# Mutating an antibody Fv against Roundabout 1

The binder covers a surface of Roundabout 1 from Desmophyllum pertusum that is built mostly of strands, with loops along its edges. Lysine and arginine side chains lie there among small polar residues and exposed hydrophobic ones.

Target sequence: MAVPPQFTETLDRVIKVTYNSVASISCRVFGFPAPTIVWSRGLVSLPQGRTTITNGTLNISNFSPQDSGTYQCKATNKLGYVRALTTLIYAKPGKNQ

Starting antibody Fv: VH: QVQLQQSGAELVKPGASVKLSCKASGYTFTDYDMYWVKQRPGQGLEWIGEIYTGLGHTNFNEKFKSKATLTVDKSSSTAYMQLSSLTSEDSAVYYCTRGDELDYWGQGTLVTVSA VL: DIQMTQSPASLSVSVGETVTITCRASENPYYALAWYQQKQGKSPQLLVYAAFKLVDGVPSRFSGSGSGTQYSLKINSLQSEDFGSYYCQHRGDDSYTFGGGTKLEIK

Co-folded model of the target and the binder:
């Protein structure tokens, strides 16, 4: 029985990432057939050479301030699509805010 | 280079339907979703809905869900919007724009609903 | 739906002045906000997306800023071609909401 894509977990709206750490964001989706998941960042490419996507999880190594921005997960199958936005914000080390 | 060419102005009667077109060129049509926006004379911008150009799935502003129908013809790289049961409230300029950041806009189509 | 309240509604300024246009969201849009310019008789053009990102080809005198529920578009050293209307826009997961607009007129 075919099922359109549905988020199984809410995507965090904001993720604070410290300099030179790994940002990890999981886009958890159920659907049948299994949805195709695409990550994007506005009009620019994902951080070149530092981005991997595995099982819907976006990982950005060596996070830098220029990697801040609004990221989109879009999950699509033949029955429909869902999308969600998350904002990655560079957070300076030692700040508790 | 990227262009969205919209169909010409429409003068229509209340209760009728109209079908507007938006022909894309200068990029791969199915790489970007298509969005539609309404602007009444002297007013701001109002999002109508979007269509996933690859598979034809749609998402609408609830206000327009029963008013607008969105389709695409991939072979001609053309998106269409049909507006039904027209009233004077539907008199506006209608834009198509390329998503998801709405970075390129068509020139707009004026629809005038007049008795 | 997030409502976008834009101010001022209109502004008369001279070439060379610095202008700030403000957009207040009813809920935190988390930087998912864009700015558009619309010259009279023309379609809107994207200037800024993701609150801060300037579109390629847009003059560097334009900049976006903000946090929380308040965001701004700044135009330094205004040029004659900058007159027109400006709109902020929130990009939500399932919706797009525009501000009411700001008309920028020559003094």
């Amino acid at each position: 029985m075919a099922v359109p894509p549905q988020f199984t977990e809410t995507l965090d709206r904001v993720i604070k990432v410290t300099y030179n750490s790994v940002a990890s964001i999981s886009c958890r989706v159920f659907g049948f057939p299994a949805p195709t998941i695409v990550w994007s960042r506005g009009l620019v490419s994902l951080p070149q050479g530092r981005t991997t996507i595995t099982n819907g999880t976006l990982n950005i190594s060596n996070f830098s301030p220029q990697d801040s921005g609004t990221y989109q997960c879009k999950a699509t199958n033949k029955l429909g699509y869902v999308r969600a936005l998350t904002t990655l914000i560079y957070a300076k080390p030692g700040k508790n805010q | 280079q990227v262009q969205l060419q919209q169909s010409g102005a429409e003068l229509v009667k209340p209760g009728a339907s109209v079908k507007l077109s938006c022909k894309a060129s200068g990029y791969t049509f199915t790489d970007y979703d298509m969005y539609w926006v309404k602007q009444r004379p002297g007013q701001g911008l109002e999002w109508i809905g979007e269509i996933y150009t690859g598979l034809g799935h749609t998402n609408f502003n609830e206000k327009f869900k029963s008013k607008a129908t969105l389709t695409v013809d991939k072979s001609s790289s053309t998106a269409y919007m049909q507006l039904s049961s027209l009233t004077s409230e539907d008199s506006a300029v209608y834009y198509c724009t390329r998503g998801d950041e709405l970075d390129y806009w068509g020139q707009g189509t004026l629809v005038t609903v007049s008795a | 739906d997030i409502q976008m309240t834009q101010s001022p509604a209109s502004l008369s300024v001279s070439v060379g002045e610095t202008v700030t246009i403000t957009c207040r969201a009813s809920e935190n849009p988390y930087y998912a906000l864009a700015w558009y310019q619309q010259k009279q008789g023309k379609s809107p053009q994207l200037l800024v997306y993701a609150a801060f990102k300037l579109v390629d080809g847009v003059p560097s005198r334009f900049s976006g800023s903000g946090s929380g529920t308040q965001y701004s578009l700044k135009i330094n050293s205004l040029q004659s071609e900058d007159f027109g209307s400006y709109y902020c826009q929130h990009r939500g997961d399932d919706s797009y909401t525009f501000g009411g607009g700001t008309k920028l007129e020559i003094k």

Heavy-chain residues carry the prefix H: and light-chain residues L:, while target residues have none. Numbering runs sequentially along each chain and follows no antibody scheme. No experiment stands behind these structures or binding outcomes; all are computed predictions.

In the starting model, the heavy chain meets K74, R83 and the stretch from T76 to Y81. The light chain covers R13, V14, L85, T87 and I89, and both chains reach Q72 and the loop at G42 and L43. Each step mutates the incumbent, the best design so far, and is compared with it.

## Step 1: H:D103W

The H:D103W variant's predicted affinity is far lower than the incumbent's. H:D103, in CDR-H3, packs against L43, whereas tryptophan only grazes it. H:D100 also loses its hydrogen bond to Q72, H:Y52 leaves Y81, and L:Y49 leaves G42. Such scattered losses suggest that the bulky ring disturbs how the Fv sits. The starting design stays.

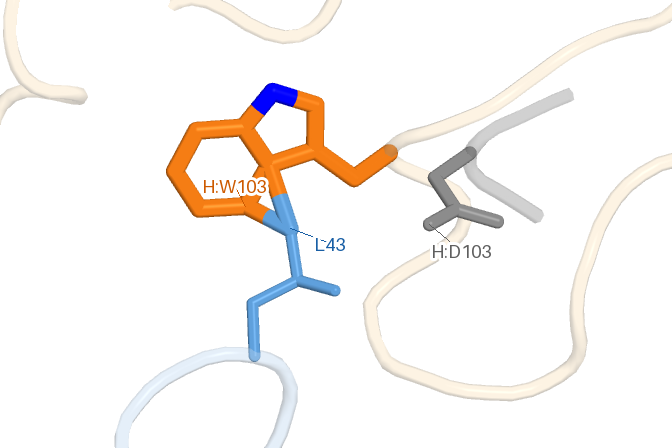
H:D103W beside L43, with the old side chain in gray, the new one in orange and target residues in blue. Only one of the repeated predictions is pictured each time, with dashes for its possible hydrogen bonds; the discussion ignores those that don't recur across predictions.

## Step 2: H:E101D + L:Y31N

H:E101D + L:Y31N is predicted to disfavor binding strongly. In the incumbent, H:E101 of CDR-H3 rests on G42 and L43, and L:Y31 of CDR-L1 on T87 and I89. The variant cannot be placed reliably on the target, so its contacts are unknown. Both side chains shrink and may fall short of their partners, but neither can be blamed alone. Both mutations are dropped.

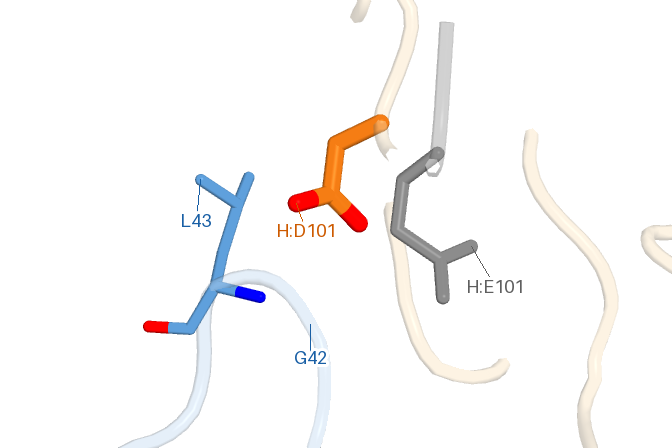
H:E101D shown with G42 and L43.

## Step 3: L:Y49R + L:V55A

Following L:Y49R + L:V55A, the Fv is expected to bind much more weakly. Framework residue L:Y49 lies against G42 and L43 and hydrogen-bonds to the L43 backbone, while L:V55 of CDR-L2 also touches L43. Again no dependable binding geometry emerges. Trading a ring for a charge and trimming the valine plausibly strips away the cover around L43. The incumbent is unchanged.

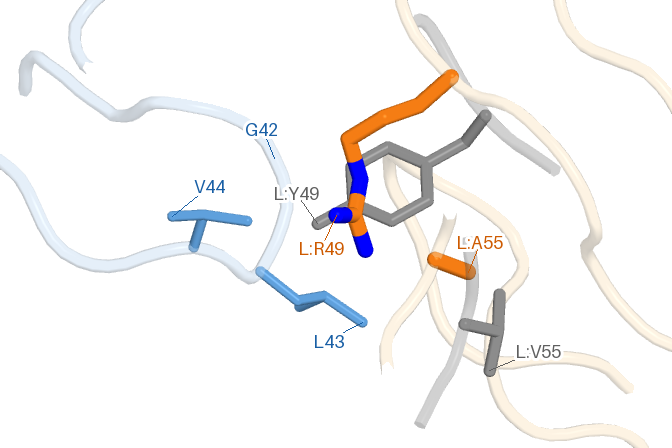
L:Y49R and L:V55A shown with G42, L43 and V44.

## Step 4: H:E101I

The computed verdict on H:E101I is a worse binder. Isoleucine contacts G42 and L43 just as glutamate does, though L:Y49 loses touch with G42. The contacts explain little here, but a hydrophobic neighbor evidently does not guarantee a gain from a hydrophobic side chain. Glutamate stays.

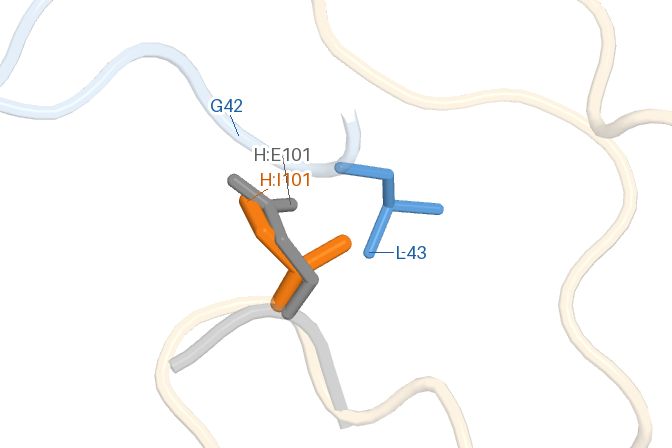
H:E101I shown with G42 and L43.

## Step 5: H:D103I

The sequence containing H:D103I binds more loosely in the model. Isoleucine keeps the L43 contact, and the light chain rearranges: L:A50 meets G69, L:K53 gains S68 and moves away from the like-charged R41, and L:Y49 loses G42. Both larger, hydrophobic replacements fall behind, so the small acidic residue may help shape CDR-H3. Aspartate stays.

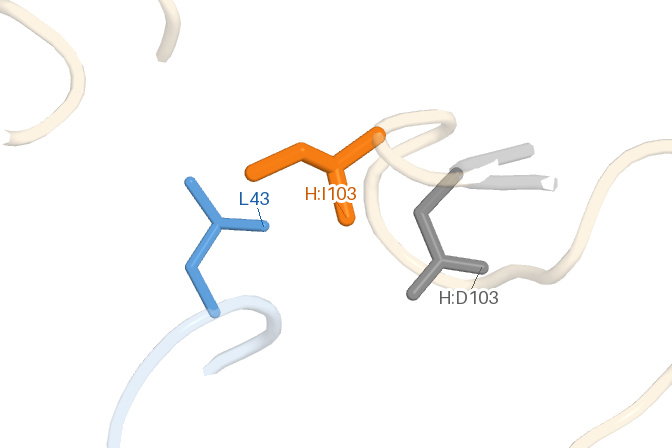
H:D103I beside L43.

## Step 6: L:A32V

The L:A32V variant's computed affinity is higher than the incumbent's. Alanine at this CDR-L1 position hardly reaches T70 and L85, while valine packs against both, probably filling spare room with its added methyl groups. The gain comes even though L:D93 loses its A84 contact and its hydrogen bond to the L85 backbone, and L:R91 nears the like-charged R83. This variant becomes the incumbent.

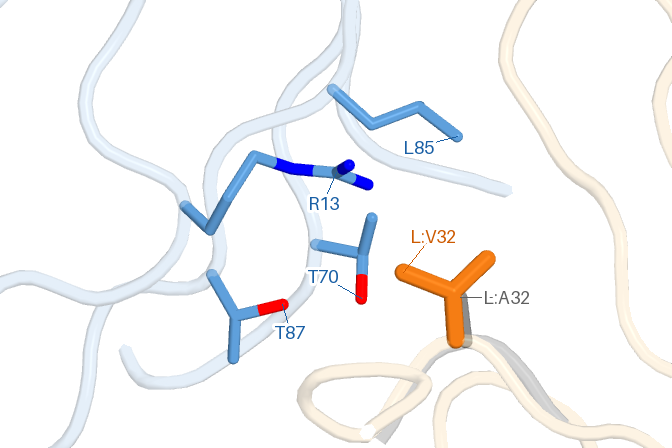
L:A32V shown with R13, T70, L85 and T87.

## Step 7: H:Y52D + L:D94N

H:Y52D + L:D94N is predicted to favor binding. In CDR-H2, H:52 exchanges packing on T76 and Y81 for a salt bridge to K74, which already pairs with H:D33. In CDR-L3, L:D94 has no stable contact, and asparagine only brushes R83. H:H57 gains packing on K78, and L:D93 recovers its A84 and L85 contacts. The salt bridge is an appealing explanation, but the two mutations are not separated. Both are carried forward.

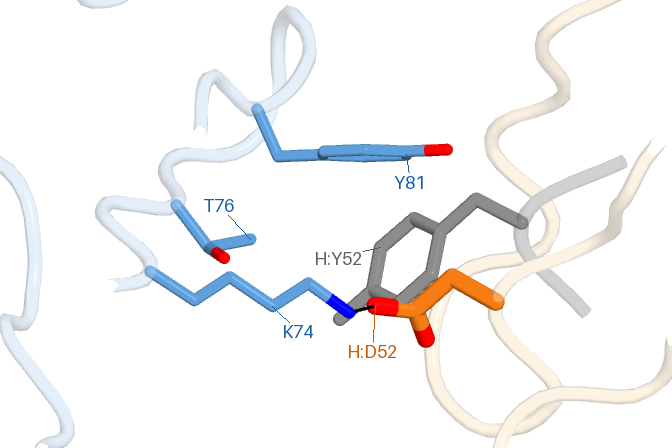
H:Y52D shown with K74, T76 and Y81.

## Step 8: H:T58N + L:A50S

Following H:T58N + L:A50S, the Fv is expected to bind about as strongly as before. H:58 in CDR-H2 skims Y81 in either form. At L:50 in CDR-L2, alanine scarcely meets T70, whereas serine touches G69 and hydrogen-bonds to the T70 side chain and backbone. L:F52 also reaches I89, but L:D93 again lets go of A84 and L85. Gains and losses may cancel, and neither mutation is kept.

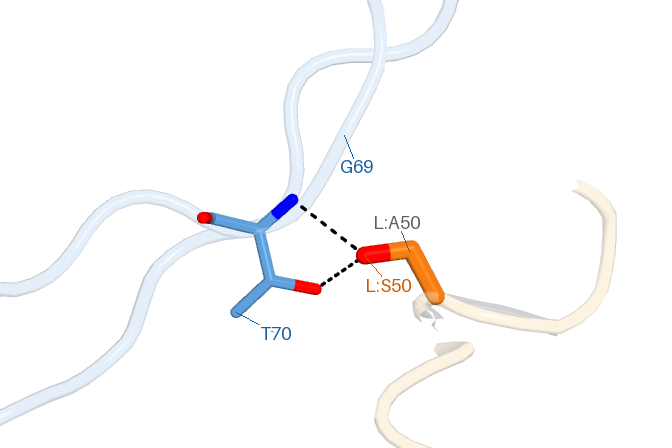
L:A50S shown with G69 and T70.

## Step 9: H:D52Y + L:K53M

H:D52Y + L:K53M comes out as a worse predicted binder. Tyrosine returns to T76 and Y81 at the cost of the salt bridge to K74. In CDR-L2, methionine removes the charge near R41 but also loses the lysine's hydrogen bond to the S68 backbone, leaving no lasting contact. H:H57 gains a hydrogen bond to the K78 backbone. The result fits a preference for aspartate at H:52, though L:K53M could contribute. The incumbent stays.

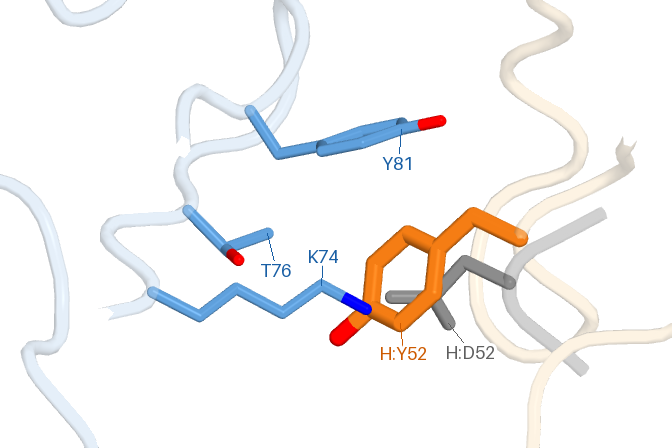
H:D52Y shown with K74, T76 and Y81.

## Step 10: H:E50A + L:Y30F

The sequence containing H:E50A + L:Y30F is modelled to bind more loosely. H:E50 of CDR-H2 forms a salt bridge to R83 and a hydrogen bond to Y81, and alanine offers neither. In CDR-L1, phenylalanine preserves the tyrosine's packing on R13 and V14 and its backbone hydrogen bond to T87. The missing glutamate is the likelier cause, although it is not tested alone. Both mutations are discarded.

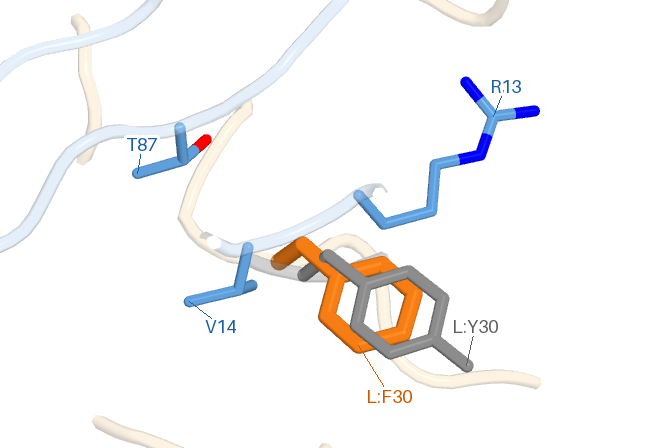
L:Y30F shown with R13, V14 and T87.

## Step 11: H:L55Y + L:Y30N

The H:L55Y + L:Y30N variant has higher predicted affinity than the incumbent. Leucine at H:55 in CDR-H2 barely reaches T76 and N77, whereas tyrosine lies against both and against K78. Asparagine at L:30 keeps the packing on R13 and V14 and the backbone hydrogen bond to T87. The visible change is at H:55, but this step alone cannot assign the credit. The pair joins the incumbent.

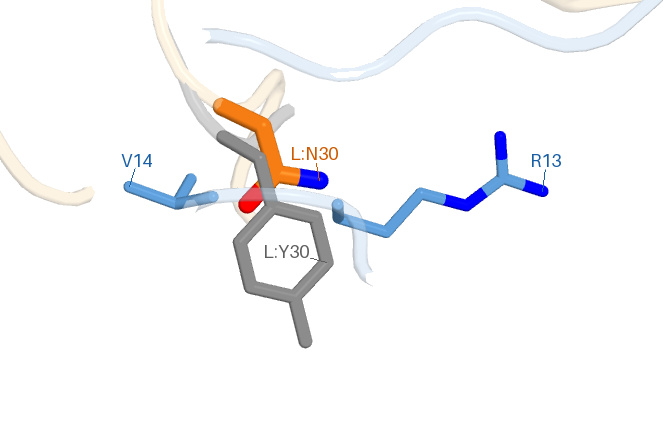
L:Y30N shown with R13 and V14.

## Step 12: H:D100S + L:Y31V

H:D100S + L:Y31V disfavors binding in the prediction. Serine in CDR-H3 loses the aspartate's hydrogen bond to Q72. L:Y31 now spans V14, T87 and I89, while valine only grazes T87. Packing also disappears between L:N30 and R13, L:Y49 and G42, and L:V55 and L43. As in step 2, shrinking L:Y31 accompanies a setback, but again alongside a CDR-H3 mutation. Neither is kept.

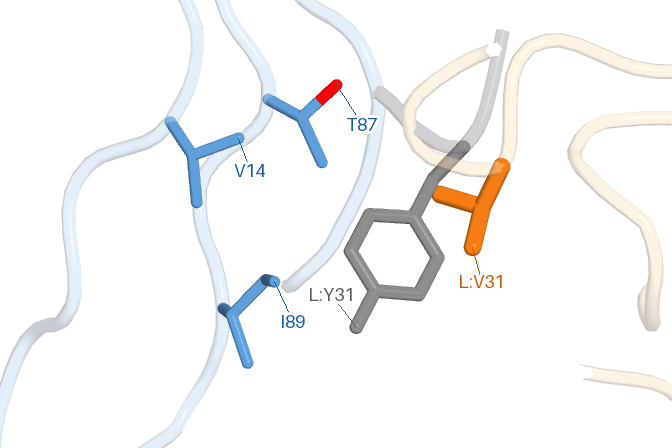
L:Y31V shown with V14, T87 and I89.

## Step 13: H:Y55L

Following H:Y55L, the Fv is predicted to bind about as strongly as before. Leucine gives up the packing on T76, N77 and K78, retaining only a faint touch on the first two. Since this reversal costs so little, the gain in step 11 probably comes mainly from L:Y30N, whose contacts do not explain it. The incumbent keeps its tyrosine.

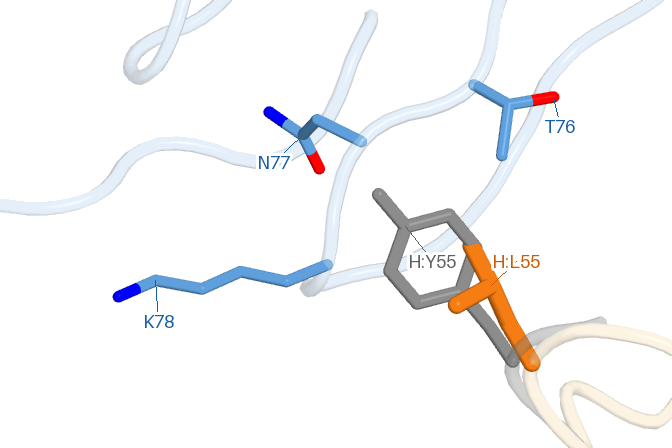
H:Y55L shown with T76, N77 and K78.

## Step 14: H:H57K + H:N59F

The model marks H:H57K + H:N59F as a far worse binder. H:H57 of CDR-H2 hydrogen-bonds to the backbones of N77 and G80 and packs along K78 through Y81. Lysine retains only packing on G80. Phenylalanine at H:59 settles on Y81, where asparagine only skims Y81 and R83.

Elsewhere, H:Y35 hydrogen-bonds to R83, H:D100 forms a salt bridge with it, and H:D52 touches Y81. These gains apparently cannot replace the histidine's close fit, though the phenylalanine may share the blame. The incumbent stays.

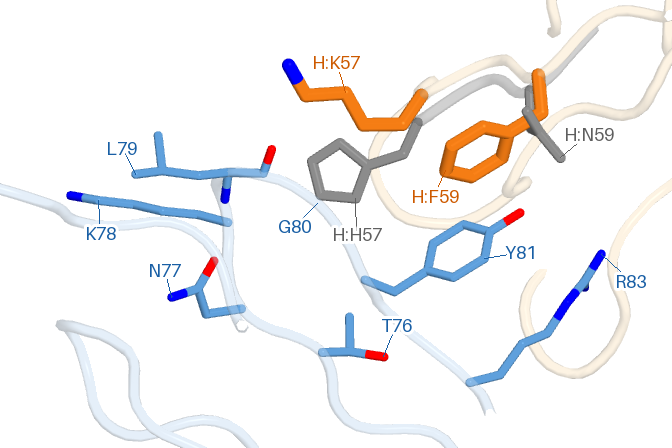
H:H57K and H:N59F shown with T76 through Y81 and R83.

## Step 15: L:N30M

The sequence containing L:N30M is expected to bind more loosely. Methionine keeps the contacts with R13, V14 and T87, and L:V32 gains packing on L85, so no lost contact accounts for the decline. Taken with the tyrosine and phenylalanine variants, it suggests that a small polar side chain suits this spot beside R13 better than a large, more hydrophobic one. Asparagine stays.

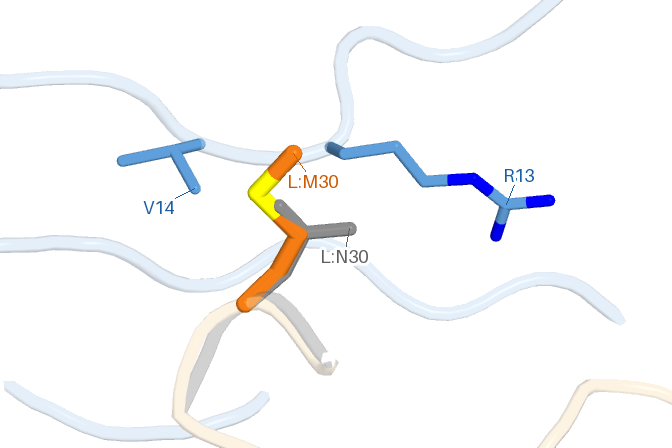
L:N30M shown with R13 and V14.

## The resulting design

The best design is the incumbent from step 11, carrying H:Y52D + H:L55Y + L:Y30N + L:A32V + L:D94N. Its predicted binding is far better than that of the start, and its interface is modelled with confidence.

Final sequence: VH: QVQLQQSGAELVKPGASVKLSCKASGYTFTDYDMYWVKQRPGQGLEWIGEIDTGYGHTNFNEKFKSKATLTVDKSSSTAYMQLSSLTSEDSAVYYCTRGDELDYWGQGTLVTVSA VL: DIQMTQSPASLSVSVGETVTITCRASENPNYVLAWYQQKQGKSPQLLVYAAFKLVDGVPSRFSGSGSGTQYSLKINSLQSEDFGSYYCQHRGDNSYTFGGGTKLEIK

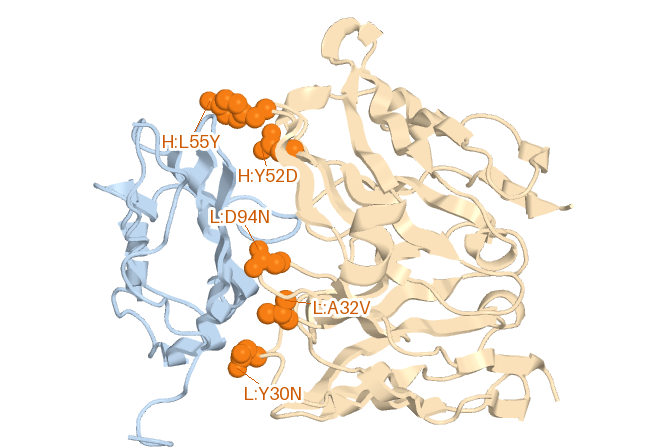
The whole final complex, with the target in pale blue, the binder in pale orange and side chains that differ from the start as orange spheres.

## What this target wants

The predictions favor acidic side chains facing the target's basic ones: H:D33 and H:D52 at K74, H:E50 at R83, and L:D93 at R13. They also favor keeping histidine at H:57 against N77 through Y81, and H:D100 within hydrogen-bonding reach of Q72. These preferences rest on modelled contacts and paired mutations.

Single mutations give firmer support to a compact hydrophobic valine at L:32 against T70, a small polar asparagine at L:30, and the original H:E101 and H:D103 beside L43. The models also favor retaining L:Y49 and L:V55 around L43, and L:Y31 across V14, T87 and I89. H:55 accepts leucine or tyrosine.

The changes to avoid, by these predictions, are hydrophobic replacements at H:101, H:103 and L:30, and trimming the side chains that cover L43 or T87 and I89. Extra contacts alone, as at H:55, are no assurance of tighter predicted binding.